# Nanobody substitutions against a bacterial STAS domain-containing protein

The target is a bacterial STAS domain-containing protein.

Target sequence: MNKPVECHIRVDPPWLMINPVGYFAEALGKKLTESVKAVNLQGLKYVIFDFSEAPVVNSNGLAALIDICENLQDTHHLEIGFCKMSNLVLEAFQIAGMNQVGTLFATVEEAKAYFGS

Starting nanobody, numbered sequentially along its chain: DVQLVESGGGLVQPGGSLRLSCAASGDISSFVLMGWYRQAPGKQRELVATIFSDGDINYADSVKGRFTISRDNAKNTVYLQMNSLRPEDTAVYYCNALRLSRGGRYENYWGQGTLVTVSS

Predicted structure:
């Protein structure tokens, strides 16, 4: 059975909560791009990615994630948090320098505490 | 703050061995990921080997079977044993550590690098 890919988005101002589901490759990257474009970003300050259901990423998915994050930062001035990464995702993020794109946290609660302080 | 200091680089002939050390200031029990990366002239920095706090280890395909990563928590040190060295292994080798702070934020630390040259 092919893996389903989903991208769950919840808007709770000032938070944009994003929960990708499945193998974070080209297909999920495209889904994320489309999903984010549909969101009204008015009143939002922070984007929180929860990777608890996306335990693996490849280079195509990571490139898409970077592009989306840079757009959100550069054109909409949102701050980015990445949460609940697996060891595989953490390693991929180290290689890619994702700490230059956003801030890495163990939990969503810690990300919210950091940004809300 | 955390400082990482690499040592053990040098000049070695093809087929030789070197052991790199990365000494960390502070308690490495809070480090969730430590590893070695390398950068050859004109190339991007690439992963060599990583070791996670839960014991998981990963190697780049180009070094599997030749390099071994290990850590000694009592000495706050991570090692890279490099055997069967090839000219393609020539690079500056960097130690890296990802620390989980009290606030749950990951903090990234890099050493200054140690040069490994493999040449006839």
């Amino acid at each position: 059975m092919n893996k389903p890919v989903e991208c769950h988005i919840r808007v709770d101002p000032p938070w944009l909560m994003i929960n990708p589901v499945g193998y974070f490759a080209e297909a999920l990257g495209k889904k994320l791009t489309e999903s984010v474009k549909a969101v009204n970003l008015q009143g939002l300050k922070y984007v929180i990615f929860d990777f608890s259901e996306a335990p693996v990423v490849n280079s195509n998915g990571l490139a898409a994630l970077i592009d989306i994050c840079e757009n959100l930062q550069d054109t909409h001035h949102l701050e980015i948090g990445f949460c609940k990464m697996s060891n595989l995702v953490l390693e991929a993020f180290q290689i890619a320098g994702m700490n230059q794109v956003g801030t890495l946290f163990a939990t969503v609660e810690e990300a919210k505490a950091y940004f809300g302080s | 703050d955390v400082q990482l200091v690499e040592s053990g680089g040098g000049l070695v002939q093809p087929g030789g061995s070197l052991r790199l050390s990365c000494a960390a200031s502070g308690d490495i029990s809070s480090f969730v990921l430590m590893g070695w990366y390398r950068q050859a002239p004109g190339k991007q920095r690439e992963l060599v080997a990583t070791i996670f706090s839960d014991g998981d280890i990963n190697y780049a395909d180009s070094v599997k079977g030749r390099f071994t990563i290990s850590r000694d928590n009592a000495k706050n040190t991570v090692y890279l044993q490099m055997n069967s060295l090839r000219p393609e292994d020539t690079a500056v080798y960097y130690c890296n550590a990802l620390r989980l702070s009290r606030g749950g934020r990951y903090e990234n630390y890099w050493g200054q690098g140690t040069l490994v040259t493999v040449s006839s």

None of these binders has been made or tested, so all structures and binding effects are computed predictions.

## Design 1: L100→H and R102→G

In the binder's CDR3 loop, L100 rests against target A106, while R102 has no steady partner. Do L100→H and R102→G leave affinity intact?

Prediction: No, affinity drops sharply. The variant cannot be placed reliably on the target, so the loss of a nonpolar contact with A106 is only a possible cause. The starting nanobody remains the template, the best design so far.

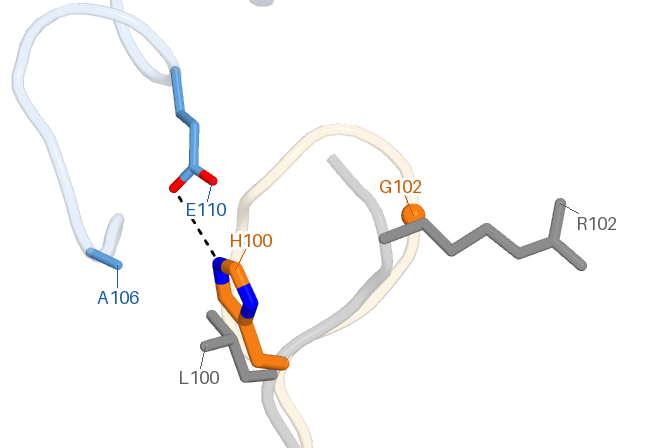
L100→H and R102→G near target A106 and E110, with old side chains gray, new ones orange and target residues blue. Here and below, any dashes link polar atoms that lie close in one sampled model; a bond that most other predictions lack is treated as absent in the text.

## Design 2: F52→L and Y106→E

Binder F52, in CDR2, lies against target N87 and E91. Binder Y106, in CDR3, touches target M85, L90, L104 and F105 and shares a backbone hydrogen bond with L104. Is the F52→L, Y106→E variant going to bind worse?

Prediction: Yes, far worse, and the template stays. No dependable bound structure emerges. A charged glutamate probably suits that hydrophobic patch poorly, though F52→L may contribute.

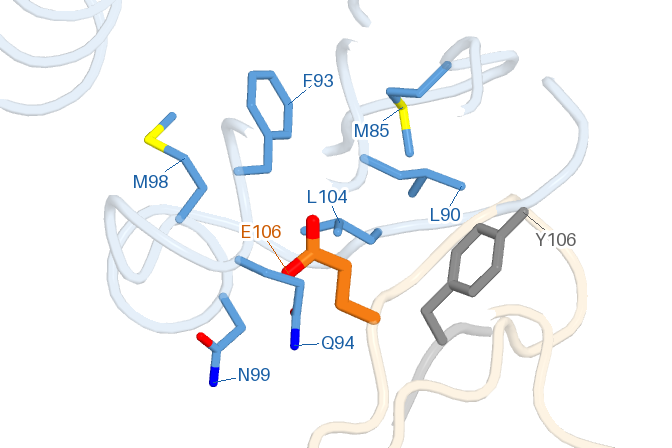
Y106→E laid onto the template's pose, with target M85, L90, F93 and L104.

## Design 3: D54→E and N96→S

Binder D54 in CDR2 hydrogen-bonds to target N87, and binder N96 in CDR3 to target Q94. Is binding lower or higher after D54→E and N96→S?

Prediction: Higher, and this becomes the template. Both bonds survive. Binder framework residue Y37 now touches and hydrogen-bonds to Q94, and binder L98 meets target L90, although binder L47 leaves target I95. The smaller serine may let its neighbors close around Q94.

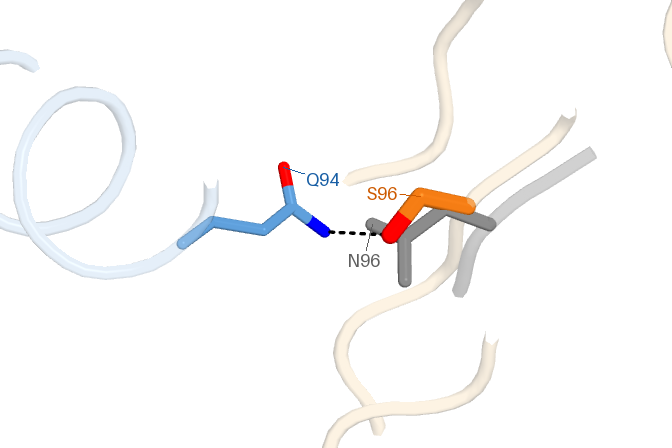
N96→S beside target Q94.

## Design 4: F52→L and L100→N

Binder F52 covers target N87 and E91, and binder L100 touches target A106. Would a variant with F52→L and L100→N outcompete the template?

Prediction: No, it would plausibly lose by a wide margin, so neither substitution is kept. Its position on the target is uncertain, leaving no contacts to explain the loss.

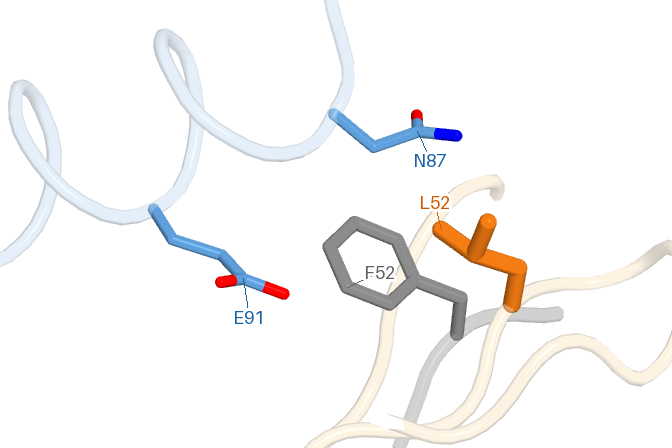
F52→L beside target N87 and E91.

## Design 5: N58→H and A97→R

Binder N58 in CDR2 hydrogen-bonds to target E91, while binder A97 in CDR3 only grazes target Q94. What happens to binding with N58→H and A97→R?

Prediction: It improves, and both substitutions join the template. H58 keeps the hydrogen bond and also lays its ring against E91, whereas R97 still hardly reaches Q94. Histidine's extra packing is a plausible cause, but the two effects are not separated.

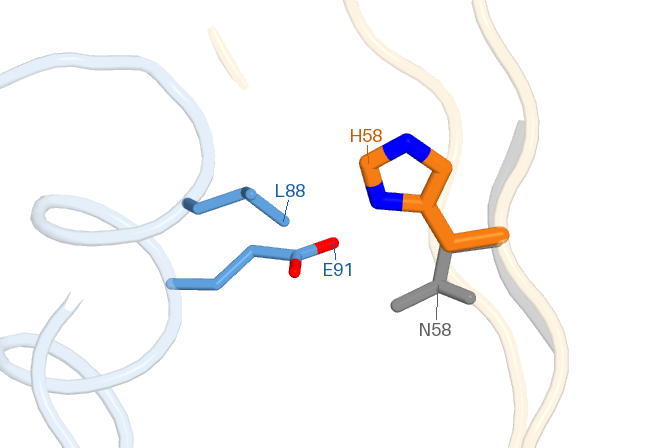
N58→H near target L88 and E91.

## Design 6: L98→Y and N108→Q

In CDR3, binder L98 touches target L90, and binder N108 hydrogen-bonds to target Q94. Does affinity survive L98→Y and N108→Q?

Prediction: No, it falls steeply, and the template stands. Y98 touches target L90, Q94 and L104, Q108 touches target Q94 and N99, and both bond to Q94's backbone. Binder L100, however, loses target A106. The larger side chains may gain their contacts by pushing the loop out of position.

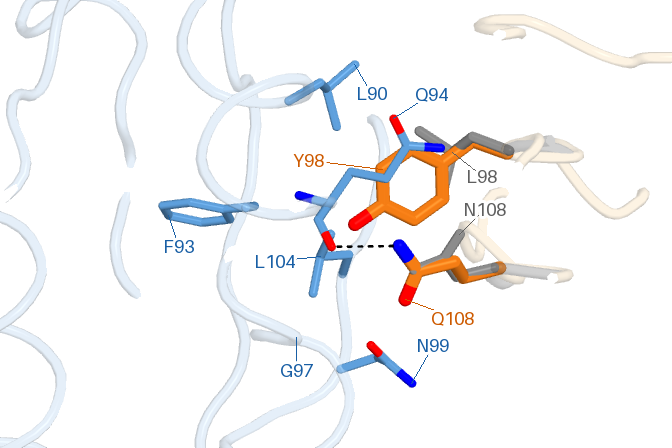
L98→Y and N108→Q among target L90, Q94, N99 and L104.

## Design 7: F52→L and Y106→T

Binder F52 meets target N87 and E91, while binder Y106 spans target M85, L90, L104, F105 and A106. Will F52→L with Y106→T make the nanobody bind worse?

Prediction: Yes, much worse, and both are discarded. No convincing complex forms in the model. Threonine is probably too short to cover the patch under the tyrosine ring, although F52→L again clouds the comparison.

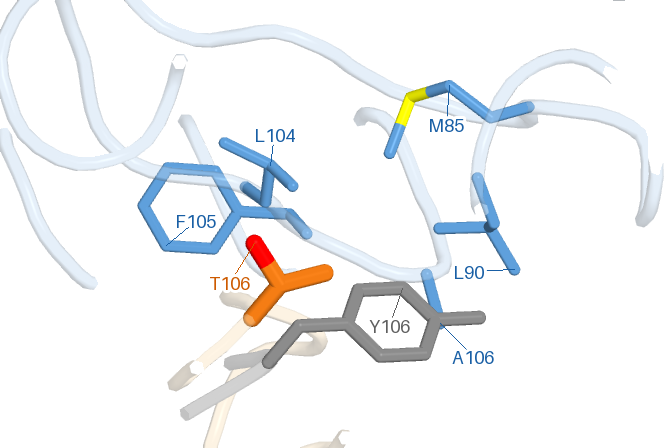
Y106→T laid onto the template's pose, with target M85, L90, L104, F105 and A106.

## Design 8: T50→K and S96→G

Binder T50 in CDR2 touches and hydrogen-bonds to target E91, and binder S96 bonds to target Q94. Is binding lower or higher after T50→K and S96→G?

Prediction: Far lower, so the template is unchanged. The binding geometry is unresolved. Lysine complements E91 in charge but may be too long for threonine's place, and glycine has no hydroxyl to offer Q94.

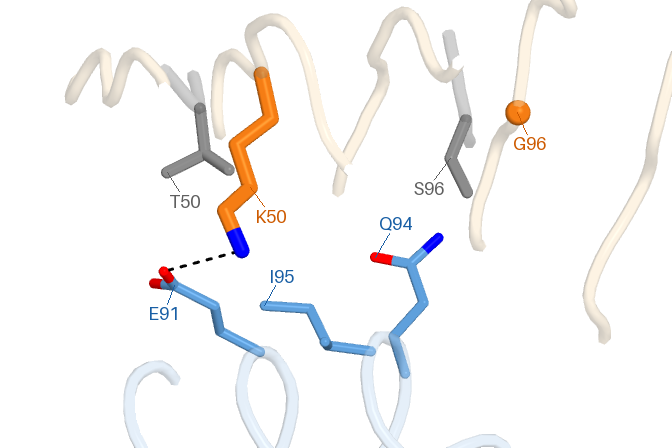
T50→K and S96→G near target E91, Q94 and I95.

## Design 9: V32→L and H58→N

Binder V32 in CDR1 makes no lasting target contact, while binder H58 leans on and bonds to target E91. Would the V32→L, H58→N variant outcompete the template?

Prediction: No, it would plausibly lose badly, and it is set aside. N58 keeps the hydrogen bond without the packing, and L32 just brushes target L90. This fits a useful role for the histidine ring, though leucine may also disturb CDR1.

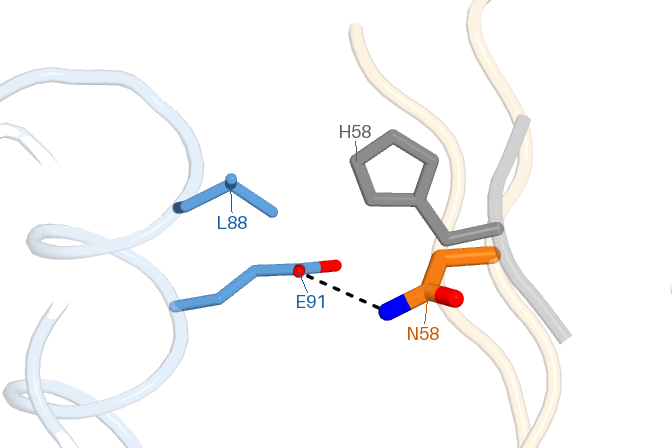
H58→N near target L88 and E91.

## Design 10: L33→F and F52→V

Binder L33 in CDR1 sits against target E91 and Q94, and binder F52 against target N87 and E91. What happens to binding if we go with L33→F and F52→V?

Prediction: It gets much weaker, and the template stays. F33 scarcely reaches E91, and V52 has no stable contact. The hydrogen bonds from binder Y37 to Q94 and binder H58 to E91 also disappear, suggesting that the target helix no longer seats properly.

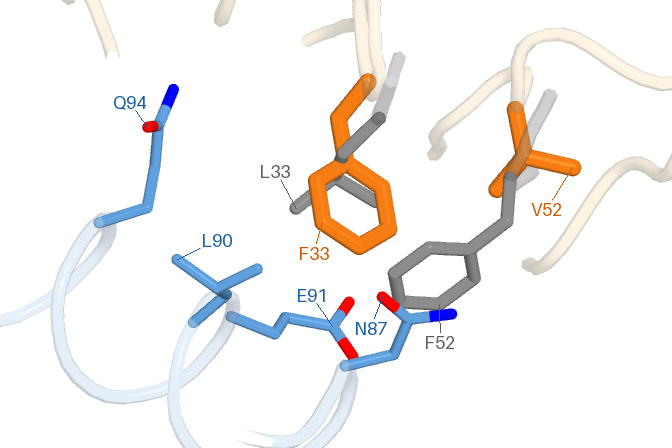
L33→F and F52→V with target N87, L90, E91 and Q94.

## Design 11: R105→L and Y106→R

In CDR3, binder R105 lies along target T103, F105 and Y114, and binder Y106 covers the patch around target L90 and L104. Do R105→L and Y106→R leave affinity intact?

Prediction: No, affinity drops greatly, and neither is carried forward. The variant has no trustworthy placement. Burying arginine's charge among hydrophobic residues is a likely cost, though R105→L is not assessed alone.

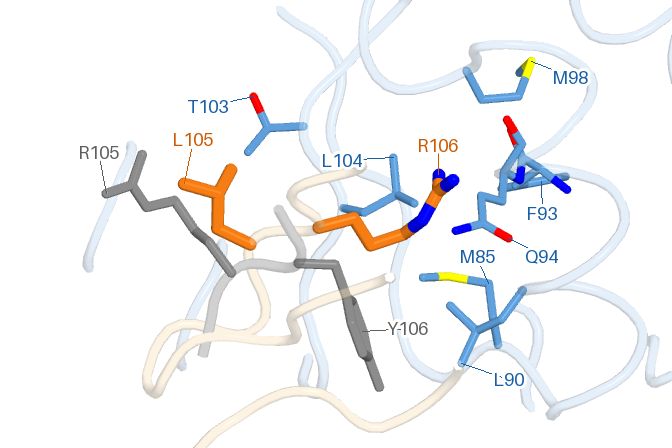
Y106→R and R105→L laid onto the template's pose, with target M85, L90, T103 and L104.

## Design 12: E54→I and G104→R

Binder E54 hydrogen-bonds to target N87, and binder G104 in CDR3 pairs backbone to backbone with target A106. Is the E54→I, G104→R variant going to bind worse?

Prediction: Yes, far worse, leaving the template in place. I54 loses the bond to N87. R104 keeps its backbone bond and reaches target E110, and binder N108 gains a bond to target Q94's backbone, but binder L100 leaves A106. The loop may depend on glycine's small size or backbone freedom.

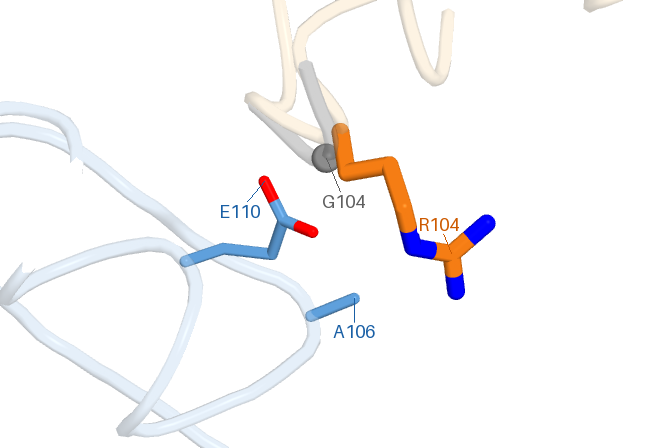
G104→R beside target A106 and E110.

## Design 13: S96→E and N108→D

Binder S96 and N108 both hydrogen-bond to target Q94. Is binding lower or higher after S96→E and N108→D?

Prediction: Lower, so the template holds. Both new residues still bond to Q94, but binder Y37 loses its grip on it. Binder L98 shifts from target L90 to Q94, and binder L47 regains target I95. This largely reverses the contact changes of Design 3, suggesting that glutamate is too large at position 96.

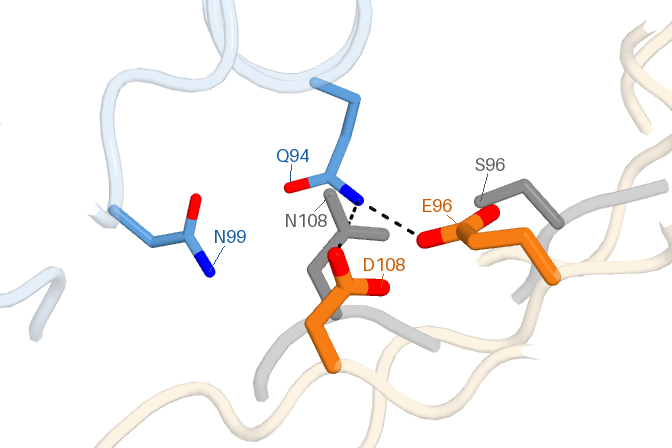
N108→D and S96→E near target Q94 and N99.

## Design 14: E54→D and R105→V

Binder E54 bonds to target N87, and binder R105 touches target T103, F105 and Y114. Would the E54→D, R105→V variant outcompete the template?

Prediction: Plausibly not; they look evenly matched, and the template is retained. D54 keeps the bond, V105 keeps F105 and Y114 without T103, and binder H58 gains target L88. Nonpolar contact seems to matter more than charge at binder position 105.

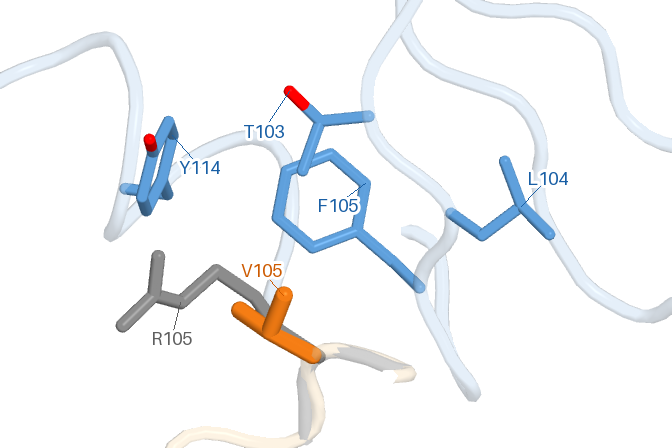
R105→V with target T103, L104, F105 and Y114.

## Design 15: F52→S and N108→D

Binder F52 rests on target N87 and E91, and binder N108 bonds to target Q94. What happens to binding with F52→S and N108→D?

Prediction: It improves, giving a new template. D108 bonds to target N99 instead, while S52 only skims N87. Binder H58 gains target L88, and binder L98 gains Q94. Binder L33 and Y37 lose packing against E91 and Q94 respectively, and binder E54 loses its bond to N87. These mixed changes do not clearly explain the gain, but the ring at position 52 appears dispensable here.

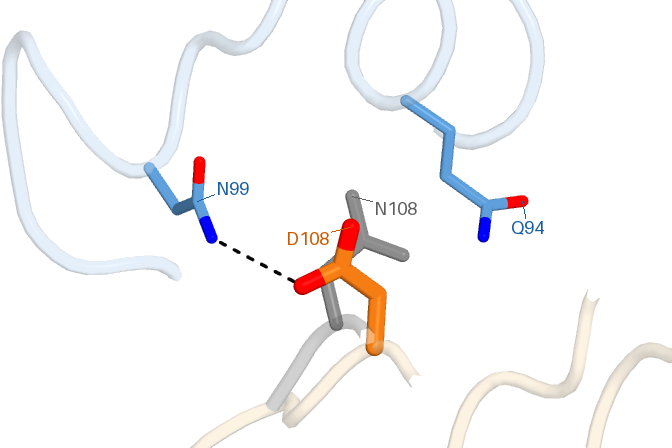
N108→D near target Q94 and N99.

## Design 16: R97→G and G104→P

Binder R97 makes only glancing contact with target Q94, while binder G104 shares a backbone hydrogen bond with target A106. Is affinity intact after R97→G and G104→P?

Prediction: No, it drops sharply, and both are discarded. P104 touches target F105, E110 and Y114, and binder R105 bonds to Y114, but the backbone bond is gone, as is binder S96's bond to Q94. Proline's rigid ring and missing amide hydrogen probably spoil the pairing, and G97 may loosen the loop's base.

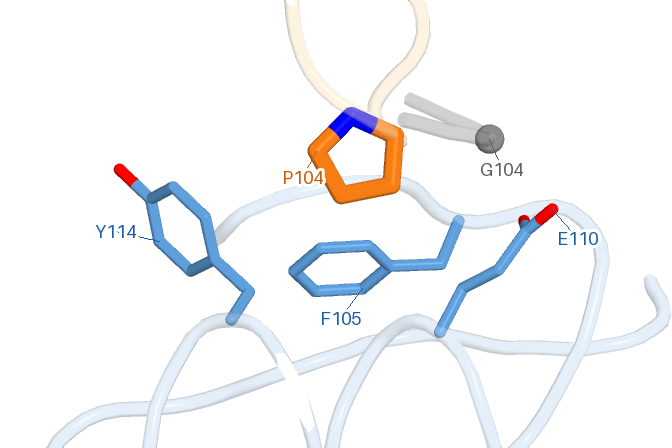
G104→P with target F105, E110 and Y114.

## Design 17: R97→A and L98→A

Binder R97 grazes target Q94, and binder L98 presses against target L90 and Q94. Will the R97→A, L98→A variant bind worse?

Prediction: Yes, worse, so the template stays. A98 loses L90 and hardly reaches Q94. The A97 backbone bonds to Q94 and binder D108 touches it, but the bonds from binder S96 to Q94 and from D108 to target N99 vanish. Alanine probably leaves a gap that leucine fills.

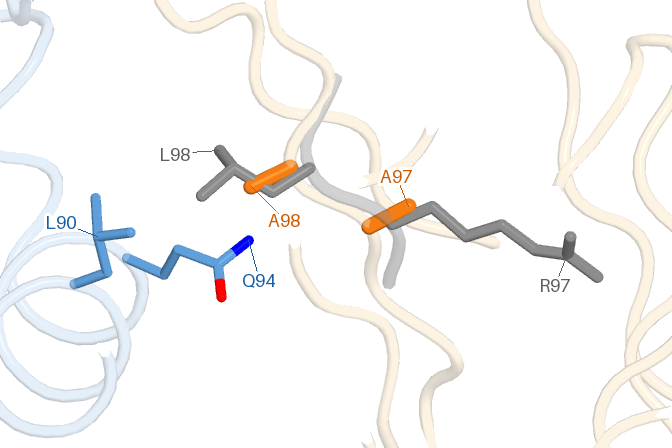
L98→A and R97→A near target L90 and Q94.

## The final design: F52→S, D54→E, N58→H, N96→S, A97→R and N108→D

Design 15 is the best overall, combining the substitutions of Designs 3, 5 and 15. It is predicted to bind far better than the starting nanobody, and its interface is modelled with confidence.

Final sequence: DVQLVESGGGLVQPGGSLRLSCAASGDISSFVLMGWYRQAPGKQRELVATISSEGDIHYADSVKGRFTISRDNAKNTVYLQMNSLRPEDTAVYYCSRLRLSRGGRYEDYWGQGTLVTVSS

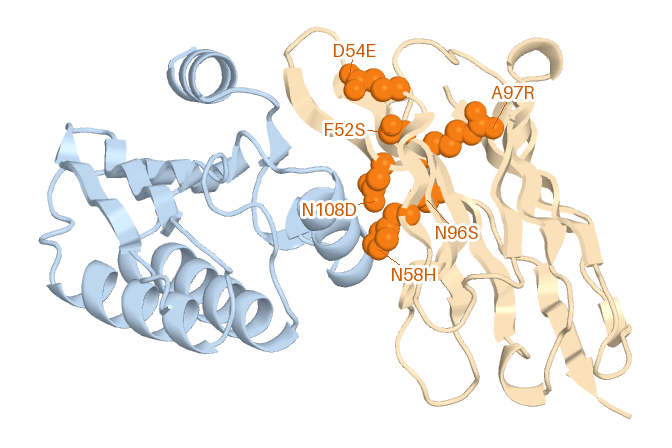
The final complex, with the target pale blue, the binder pale orange and side chains that differ from the start as orange spheres.

## What this target wants from a binder

Every design changes two residues, so preferences at single positions are inferences.

Along the target helix bearing L90, E91 and Q94, the predictions favor compact hydrogen-bonding groups with close packing around them. Binder T50 and H58 hold E91, binder Y37 and a small S96 hold Q94, and a medium-sized hydrophobic residue, binder L98, covers L90. Serine at binder position 52 is favored together with D108, which reaches target N99.

Along the target strand and the loop after it, the predictions favor glycine at binder position 104 and tyrosine at 106. Both pair with the target backbone, and the aromatic ring covers the hydrophobic patch of target M85, L90, L104 and F105. Binder L100 adds nonpolar contact with target A106. Binder position 105 appears to accept arginine or valine, and position 54 either acidic residue.

The predictions disfavor designs with charged or short residues at binder position 106, replacements for G104, polar residues at 100, bulkier residues at 33, 50 or 96, or a much larger or smaller residue at 98. They favor preserving the backbone pairing and the hydrogen bonds to target E91 and Q94 over simply adding contacts.